Engineer: What surface does this minibinder cover on its target, glucosamine-6-phosphate deaminase from Paenibacillaceae?

Target: MNILTFQTNEELNQIAAGIFASLIQTKPNAVLGLATGSTPIGIYQELIRLNEKKYVSFKNVRSFNLDEYVGLPEGHPESYMSFMNKQLFDHIDINKDNTRVPNGNAADLEHECKQYDEMLSDASIDLQLLGLGHNGHIGFNEPDQNLHAGTHLVQLKEETRQANKRFFDSIDEVPTQAVTMGVGSILKAKMIMLVVRGADKADIVHRALTGPVTTEVPASLLQTHPNVVVLLDKEAAQHFHG

Starting binder: MEFYFEDGKARKIAEELAKKFDKKKLRDLFKSSGGDPVKFFIKFIKTAKKSYSSDDFSVVVQFFLEIYKEIRQ

Predicted complex (target, then binder):
């Protein structure tokens, strides 16, 4: 496990984008595992800049996202597909036919989960981008006595639904479920890049990387992976020395 | 190798990097990384990071991406 700390978020974003670009220059058909949320936005902005300057091409790259809401209308601005288009895919030379999020509108969601895992197994993710939840979750794999190995349906916690209701017309329109890659699906990636920002993550990232491996801290399973790079901003790195 | 930077400060940084990281040194660093592009990049950045501020890191990354095309051949 290689832990890198940065004085500024600008440095973190530039180095994270450099990691992606270095891989893609070697393997132009690289398979990327991608994430949504606030953590990757600055990284995607740097990738857009590198693509504009012709330092990297996404023309033959494939991508798979960690998760997607169940039941959002196609094109809904809060869907993770819409997030990815807005924040990355519309601004680079990736072929959108090579991009995937789980299909939250599949008629048979159990079958969709199995199909997503089959696609992941066939593609073999070269580099998985991860953020870290305040409780140590990765994707929607929340602390639990048991974790799912494969892609599966999750019930969204009420606190998550309440936090998200500001983006919808009513609480009844907030998704109650999502489809997420399981911890086993995530751990099959050849390399994992964990990015953690902010002082509010300092305790949990230290526990996840140095504490016991436990299902109660899903990110602690990353300690078992042979090829993890961790990027921390100054505030998230408070409990790391060096 | 030739670098196309619009900013004179950026060009000076790239020229200093080219002096510090000659082709032989870069090939040795690449071999010590087992030919892994990400490990090589990280090793390069750790060396360069000690010498440059955050404002310069976009230039350092762009310099690496240009030289990597030559080293991996």
């Amino acid at each position: 496990m290689n832990i890198l700390t940065f004085q500024t978020n600008e440095e973190l974003n530039q180095i994270a984008a450099g990691i992606f670009a270095s891989l893609i220059q070697t393997k132009p058909n690289a398979v990327l595992g991608l994430a949504t949320g606030s953590t990757p936005i600055g990284i995607y902005q740097e990738l857009i800049r590198l693509n504009e300057k012709k330092y990297v091409s996404f023309k033959n790259v494939r991508s798979f996202n960690l998760d997607e809401y169940v039941g959002l209308p196609e094109g809904h601005p809060e869907s993770y597909m819409s997030f990815m288009n807005k924040q990355l895919f519309d601004h680079i030379d990736i072929n959108k036919d090579n991009t995937r999020v789980p299909n939250g509108n599949a008629a048979d969601l159990e079958h969709e989960c199995k199909q997503y895992d089959e696609m992941l197994s066939d593609a073999s993710i070269d580099l998985q981008l991860l953020g870290l939840g305040h409780n140590g979750h990765i994707g929607f794999n929340e602390p639990d006595q048991n974790l799912h190995a494969g892609t599966h349906l999750v019930q969204l916690k009420e606190e998550t639904r309440q936090a998200n209701k500001r983006f919808f017309d009513s609480i009844d329109e907030v998704p109650t479920q999502a489809v997420t890659m399981g911890v086993g699906s995530i751990l099959k990636a050849k390399m994992i890049m964990l990015v953690v920002r902010g002082a509010d993550k300092a305790d949990i990232v230290h526990r996840a990387l140095t504490g016991p491996v436990t299902t109660e801290v899903p990110a602690s399973l990353l300690q078992t992976h042979p090829n993890v790079v961790v990027l921390l901003d100054k505030e998230a790195a408070q409990h790391f020395h060096g | 190798m030739e670098f196309y930077f619009e900013d004179g400060k950026a060009r000076k940084i790239a020229e200093e990097l080219a002096k510090k990281f000659d082709k032989k040194k870069l090939r040795d660093l690449f071999k010590s990384s087992g030919g892994d592009p990400v490990k090589f990049f990280i090793k390069f950045i750790k060396t360069a990071k000690k010498s440059y501020s955050s404002d310069d890191f976009s230039v350092v990354v762009q310099f690496f991406l240009e030289i990597y095309k030559e080293i991996r051949q």

Analyst: Mainly the target helix running from E11 to T26, with hydrophobic I15 and I19 in the middle. Binder helix 3 also reaches the neighbouring strands, while helix 4 extends toward target L50 and Y55. Every structure and binding outcome here is computed, and none is measured.

Engineer: What happens with V38→Y, D55→N and V61→H?

Analyst: That round ranks far worse, so the start remains the working design. Binder V38 originally rests against target I19 and M191, V61 skims G18, and D55 sits near the like-charged E10. The variant has no reliable placement, so contacts cannot explain the result, though crowding by the larger rings is plausible.

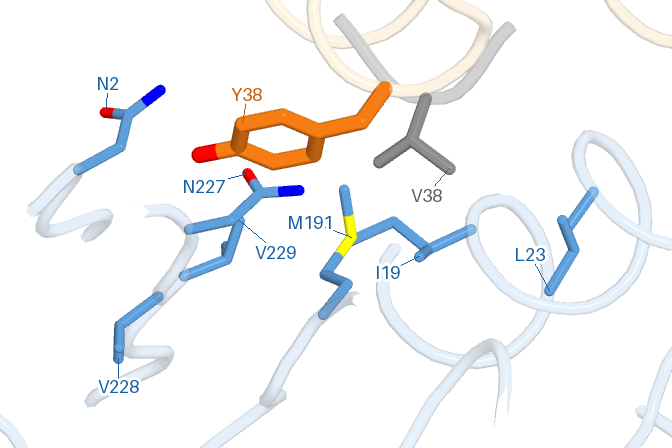
V38→Y overlaid on the earlier pose near target I19, L23 and M191, with the old side chain gray, the new orange and target residues blue. Dashes in these pictures mark polar contacts in a single prediction; the description keeps to bonds found in a majority of the models.

Engineer: And F57→I alone?

Analyst: It ranks better and becomes the working design. Both side chains meet target E11 and I15 from helix 4. The smaller, branched isoleucine may fit more comfortably, but the contacts show no clear reason.

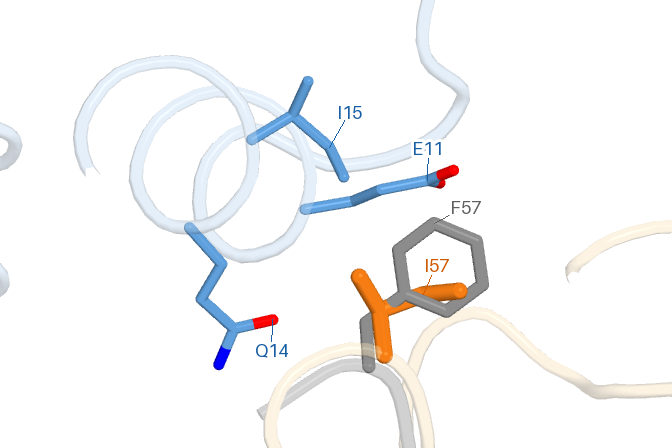
F57→I beside target E11, Q14 and I15.

Engineer: How about Y4→E, Q62→E and Y68→L?

Analyst: This is predicted to bind better, and all three carry forward. Binder E62 stays against target Y55 and adds salt bridges to R49 and K53. L68 gives up tyrosine's hydrogen bond to target T26 but lies against S22, Q25 and T26, while loop residue E4 only grazes Y55. Charge pairing is an appealing explanation, although no change is isolated.

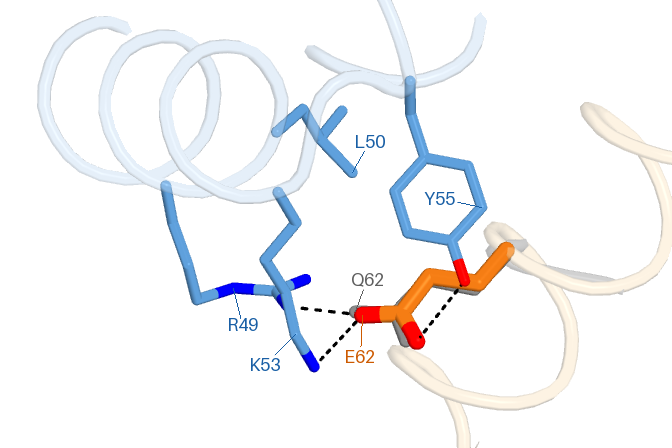
Q62→E with target R49, K53 and Y55.

Engineer: What do F41→A, K49→R and S54→P do?

Analyst: They rank worse and are dropped. Alanine loses the binder ring's cover over target I15, G18 and I19, and proline loses serine's hydrogen bond to target T8. R49 adds contacts with target T5 and F6, but the losses may outweigh them.

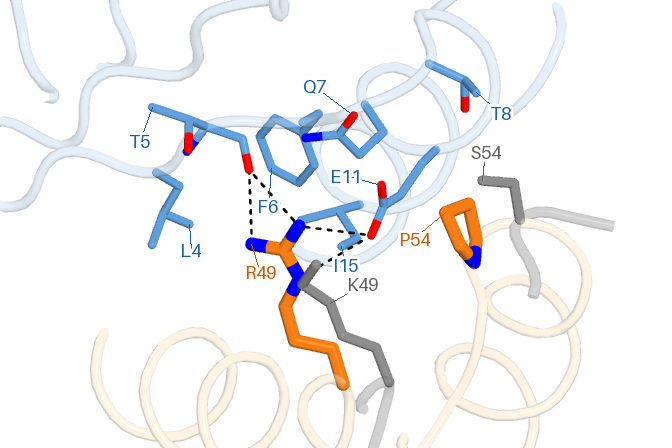
S54→P and K49→R near target T5, F6, T8 and E11.

Engineer: And E62→Q, L65→A and R72→I?

Analyst: Predicted binding is far worse, so none stays. Binder Q62 lacks the salt bridges. A65 reaches only target Q25, whereas leucine also touches A21, L50 and Y55, and I72 loses the hydrogen bond to Q25's backbone. Lost charge pairing and lost hydrophobic contact could both contribute.

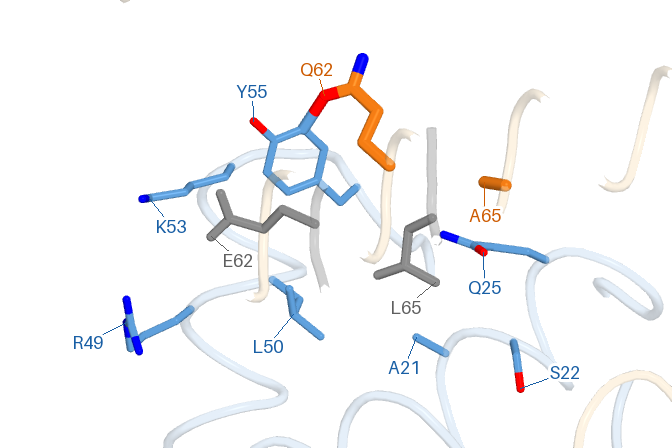
L65→A and E62→Q near target A21, Q25, R49, L50, K53 and Y55.

Engineer: What about K49→R, K69→P and R72→W?

Analyst: The trio ranks better and joins the working design. Binder R49 keeps lysine's salt bridge to target E11, adding a hydrogen bond to T5's backbone and contact with F6, as suits its broad, flat tip. P69 and W72 give up hydrogen bonds to the target backbone but remain against Q25 and T26 respectively. Binder E66 also gains a hydrogen bond to target Y55. The credit belongs to the set.

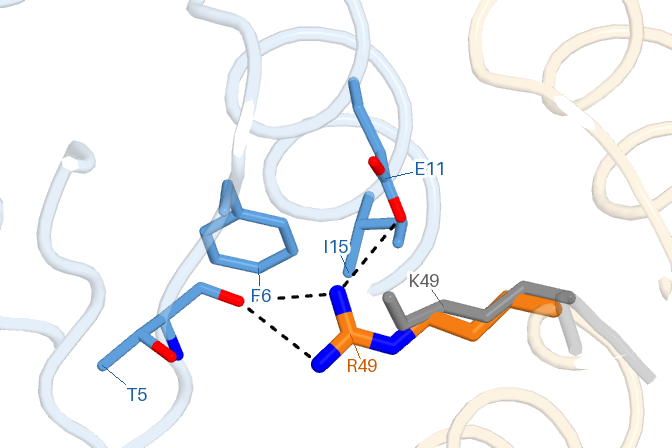
K49→R beside target T5, F6 and E11.

Engineer: How do S54→A, V61→F and E62→Q fare?

Analyst: They rank far worse and are discarded. Binder A54 loses the hydrogen bonds to target T8 and E11, and Q62 again forfeits the salt bridges. F61 presses against target G18 and L50 while binder L65 loses Q25, so the ring may displace its neighbour.

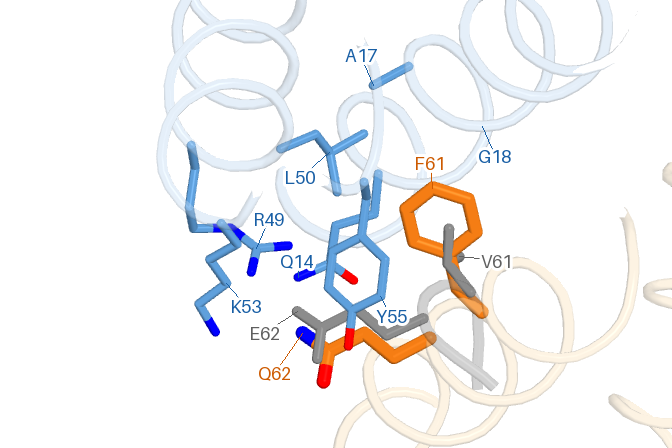
E62→Q and V61→F near target G18, R49, L50 and K53.

Engineer: And P37→G, V38→P and W72→L?

Analyst: The ranking hardly moves, and the working design stands. Binder G37 has only faint contact with target T26, but P38 adds I19 to L23 and M191, and L72 still meets T26. Small gains and losses may cancel.

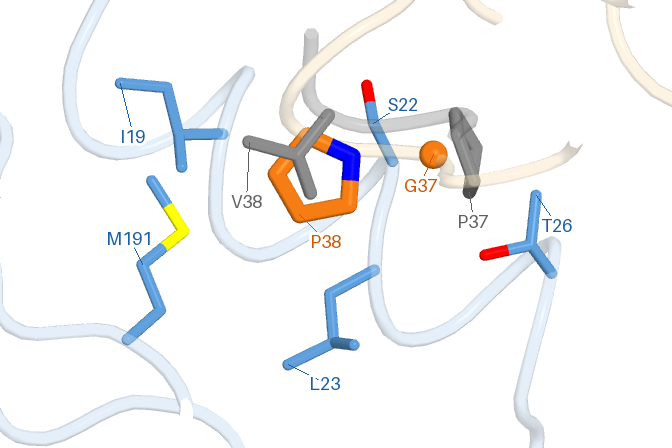
V38→P and P37→G near target I19, L23, T26 and M191.

Engineer: What comes of S54→Y, I57→H and S58→Q?

Analyst: This variant is predicted to bind worse and is set aside. Binder Y54 loses serine's hydrogen bonds, and H57 leaves target I15 while bonding to E11. Q58 adds a hydrogen bond to target E46. The new polar contacts apparently do not repay what is lost.

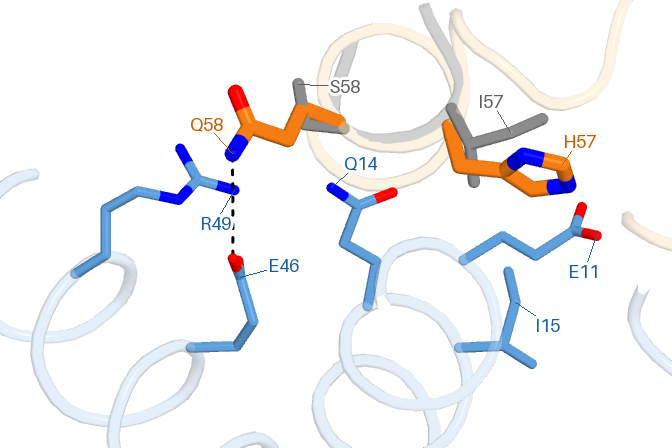
I57→H and S58→Q with target E11, Q14, I15 and E46.

Engineer: How about F64→I, P69→V and W72→Q?

Analyst: They rank worse and are not kept. Binder I64 loses a faint touch on target S22, while V69 and Q72 merely brush Q25 and T26. Binder S54 also loses its hydrogen bonds, suggesting a looser fit at both ends of helix 4.

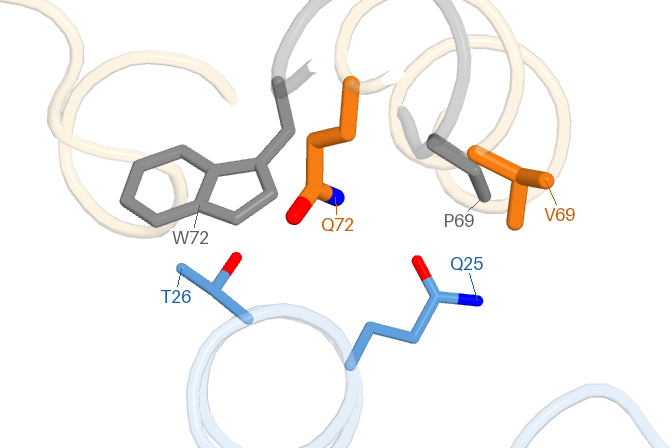
W72→Q and P69→V beside target Q25 and T26.

Engineer: And F5→E, S54→A and L65→N?

Analyst: That combination ranks far worse, leaving the working design intact. Polar N65 loses leucine's contacts with target A21 and L50, and A54 cannot make serine's hydrogen bonds. Binder F5 scarcely meets the target, though a charge there might disturb the binder's own fold. The causes cannot be separated.

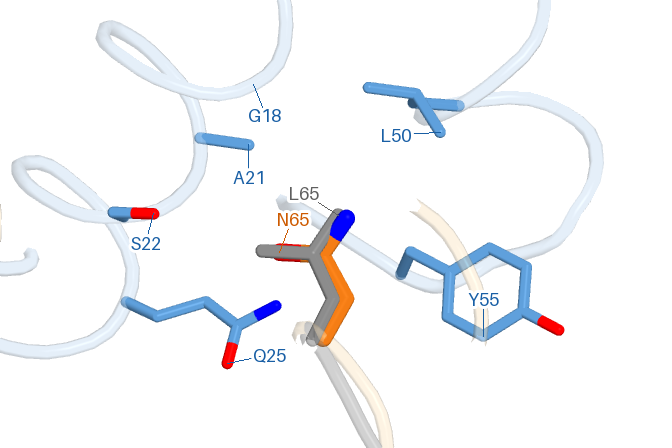
L65→N among target A21, Q25, L50 and Y55.

Engineer: What does S58→Q do by itself?

Analyst: It ranks about the same, so serine stays. Serine rests against target Q14; glutamine makes a backbone hydrogen bond to it and reaches R49. This suggests the earlier setback involving Q58 owes more to the changes at binder positions 54 and 57.

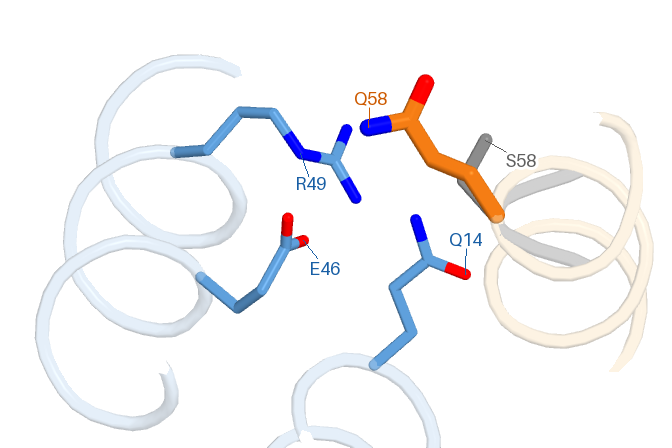
S58→Q near target Q14, E46 and R49.

Engineer: And S58→I?

Analyst: Predicted binding is essentially unchanged, and it is not adopted. Isoleucine keeps target Q14 and adds R49, while binder S54 loses its bond to T8. Position 58 seems to accept polar and hydrophobic side chains alike.

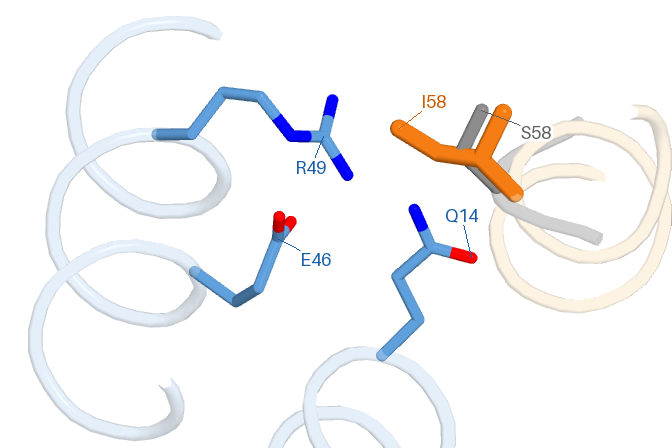
S58→I near target Q14, E46 and R49.

Engineer: What about V38→I, D55→E and S58→N?

Analyst: They rank roughly level with the working design, which stays. Binder I38 adds target I19, N58 adds a backbone hydrogen bond to Q14, and neither acid at 55 holds a lasting contact. Extra contact need not improve a prediction.

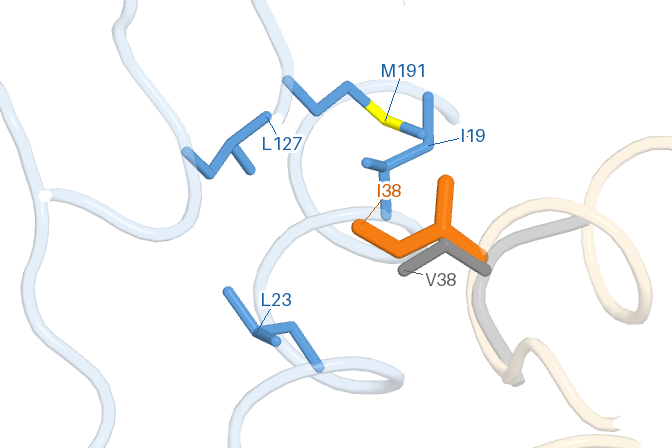
V38→I beside target I19, L23 and M191.

Engineer: And L65→I?

Analyst: It is predicted to bind about as well, and leucine remains. Isoleucine loses target Q25 but keeps A21, L50 and Y55. Alanine and asparagine keep Q25 yet lose A21 and L50, so hydrophobic contact probably matters more, although those rounds include other changes.

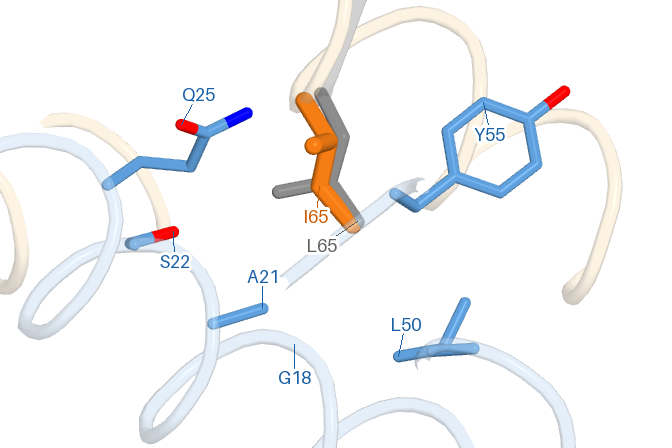
L65→I among target A21, Q25, L50 and Y55.

Engineer: Which design is best overall?

Analyst: The one carrying Y4→E, K49→R, F57→I, Q62→E, Y68→L, K69→P and R72→W. It ranks far better than the start, with a confidently predicted interface.

Its sequence: MEFEFEDGKARKIAEELAKKFDKKKLRDLFKSSGGDPVKFFIKFIKTARKSYSSDDISVVVEFFLEILPEIWQ

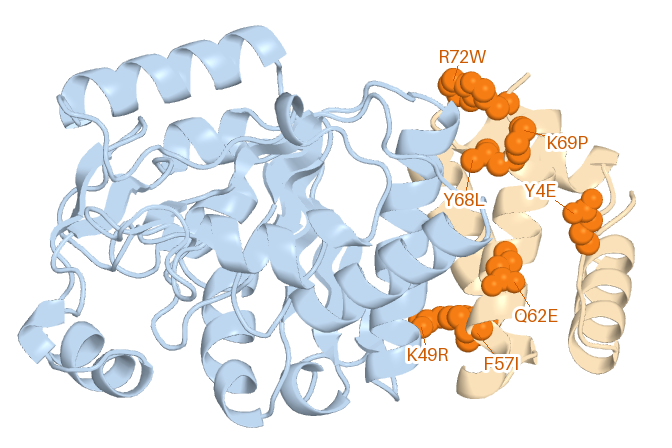
The final complex, with the target pale blue, the binder pale orange and side chains that differ from the start as orange spheres.

Engineer: What does this target want from a binder?

Analyst: The predictions favor a hydrophobic centre: binder F41, I42, I45 and I57 over target I15 and I19, and leucine or isoleucine at 65 against target A21, L50 and Y55. Around it, they favor glutamate at 62 facing target R49 and K53, serine at 54 bonding to T8 and E11, arginine at binder 49 reaching T5 and E11, and nonpolar side chains at 68, 69 and 72 over Q25 and T26. Only isoleucine at 57 is an isolated gain; the rest is largely inferred from contacts and grouped changes.

Binder position 58 is tolerant, and 38 accepts modest nonpolar side chains. With the same caution about grouped changes, the predictions argue against bulky rings at 38 or 61, alanine at 41, a small or polar residue at 65, and losing the hydroxyl of S54 or the charge of E62.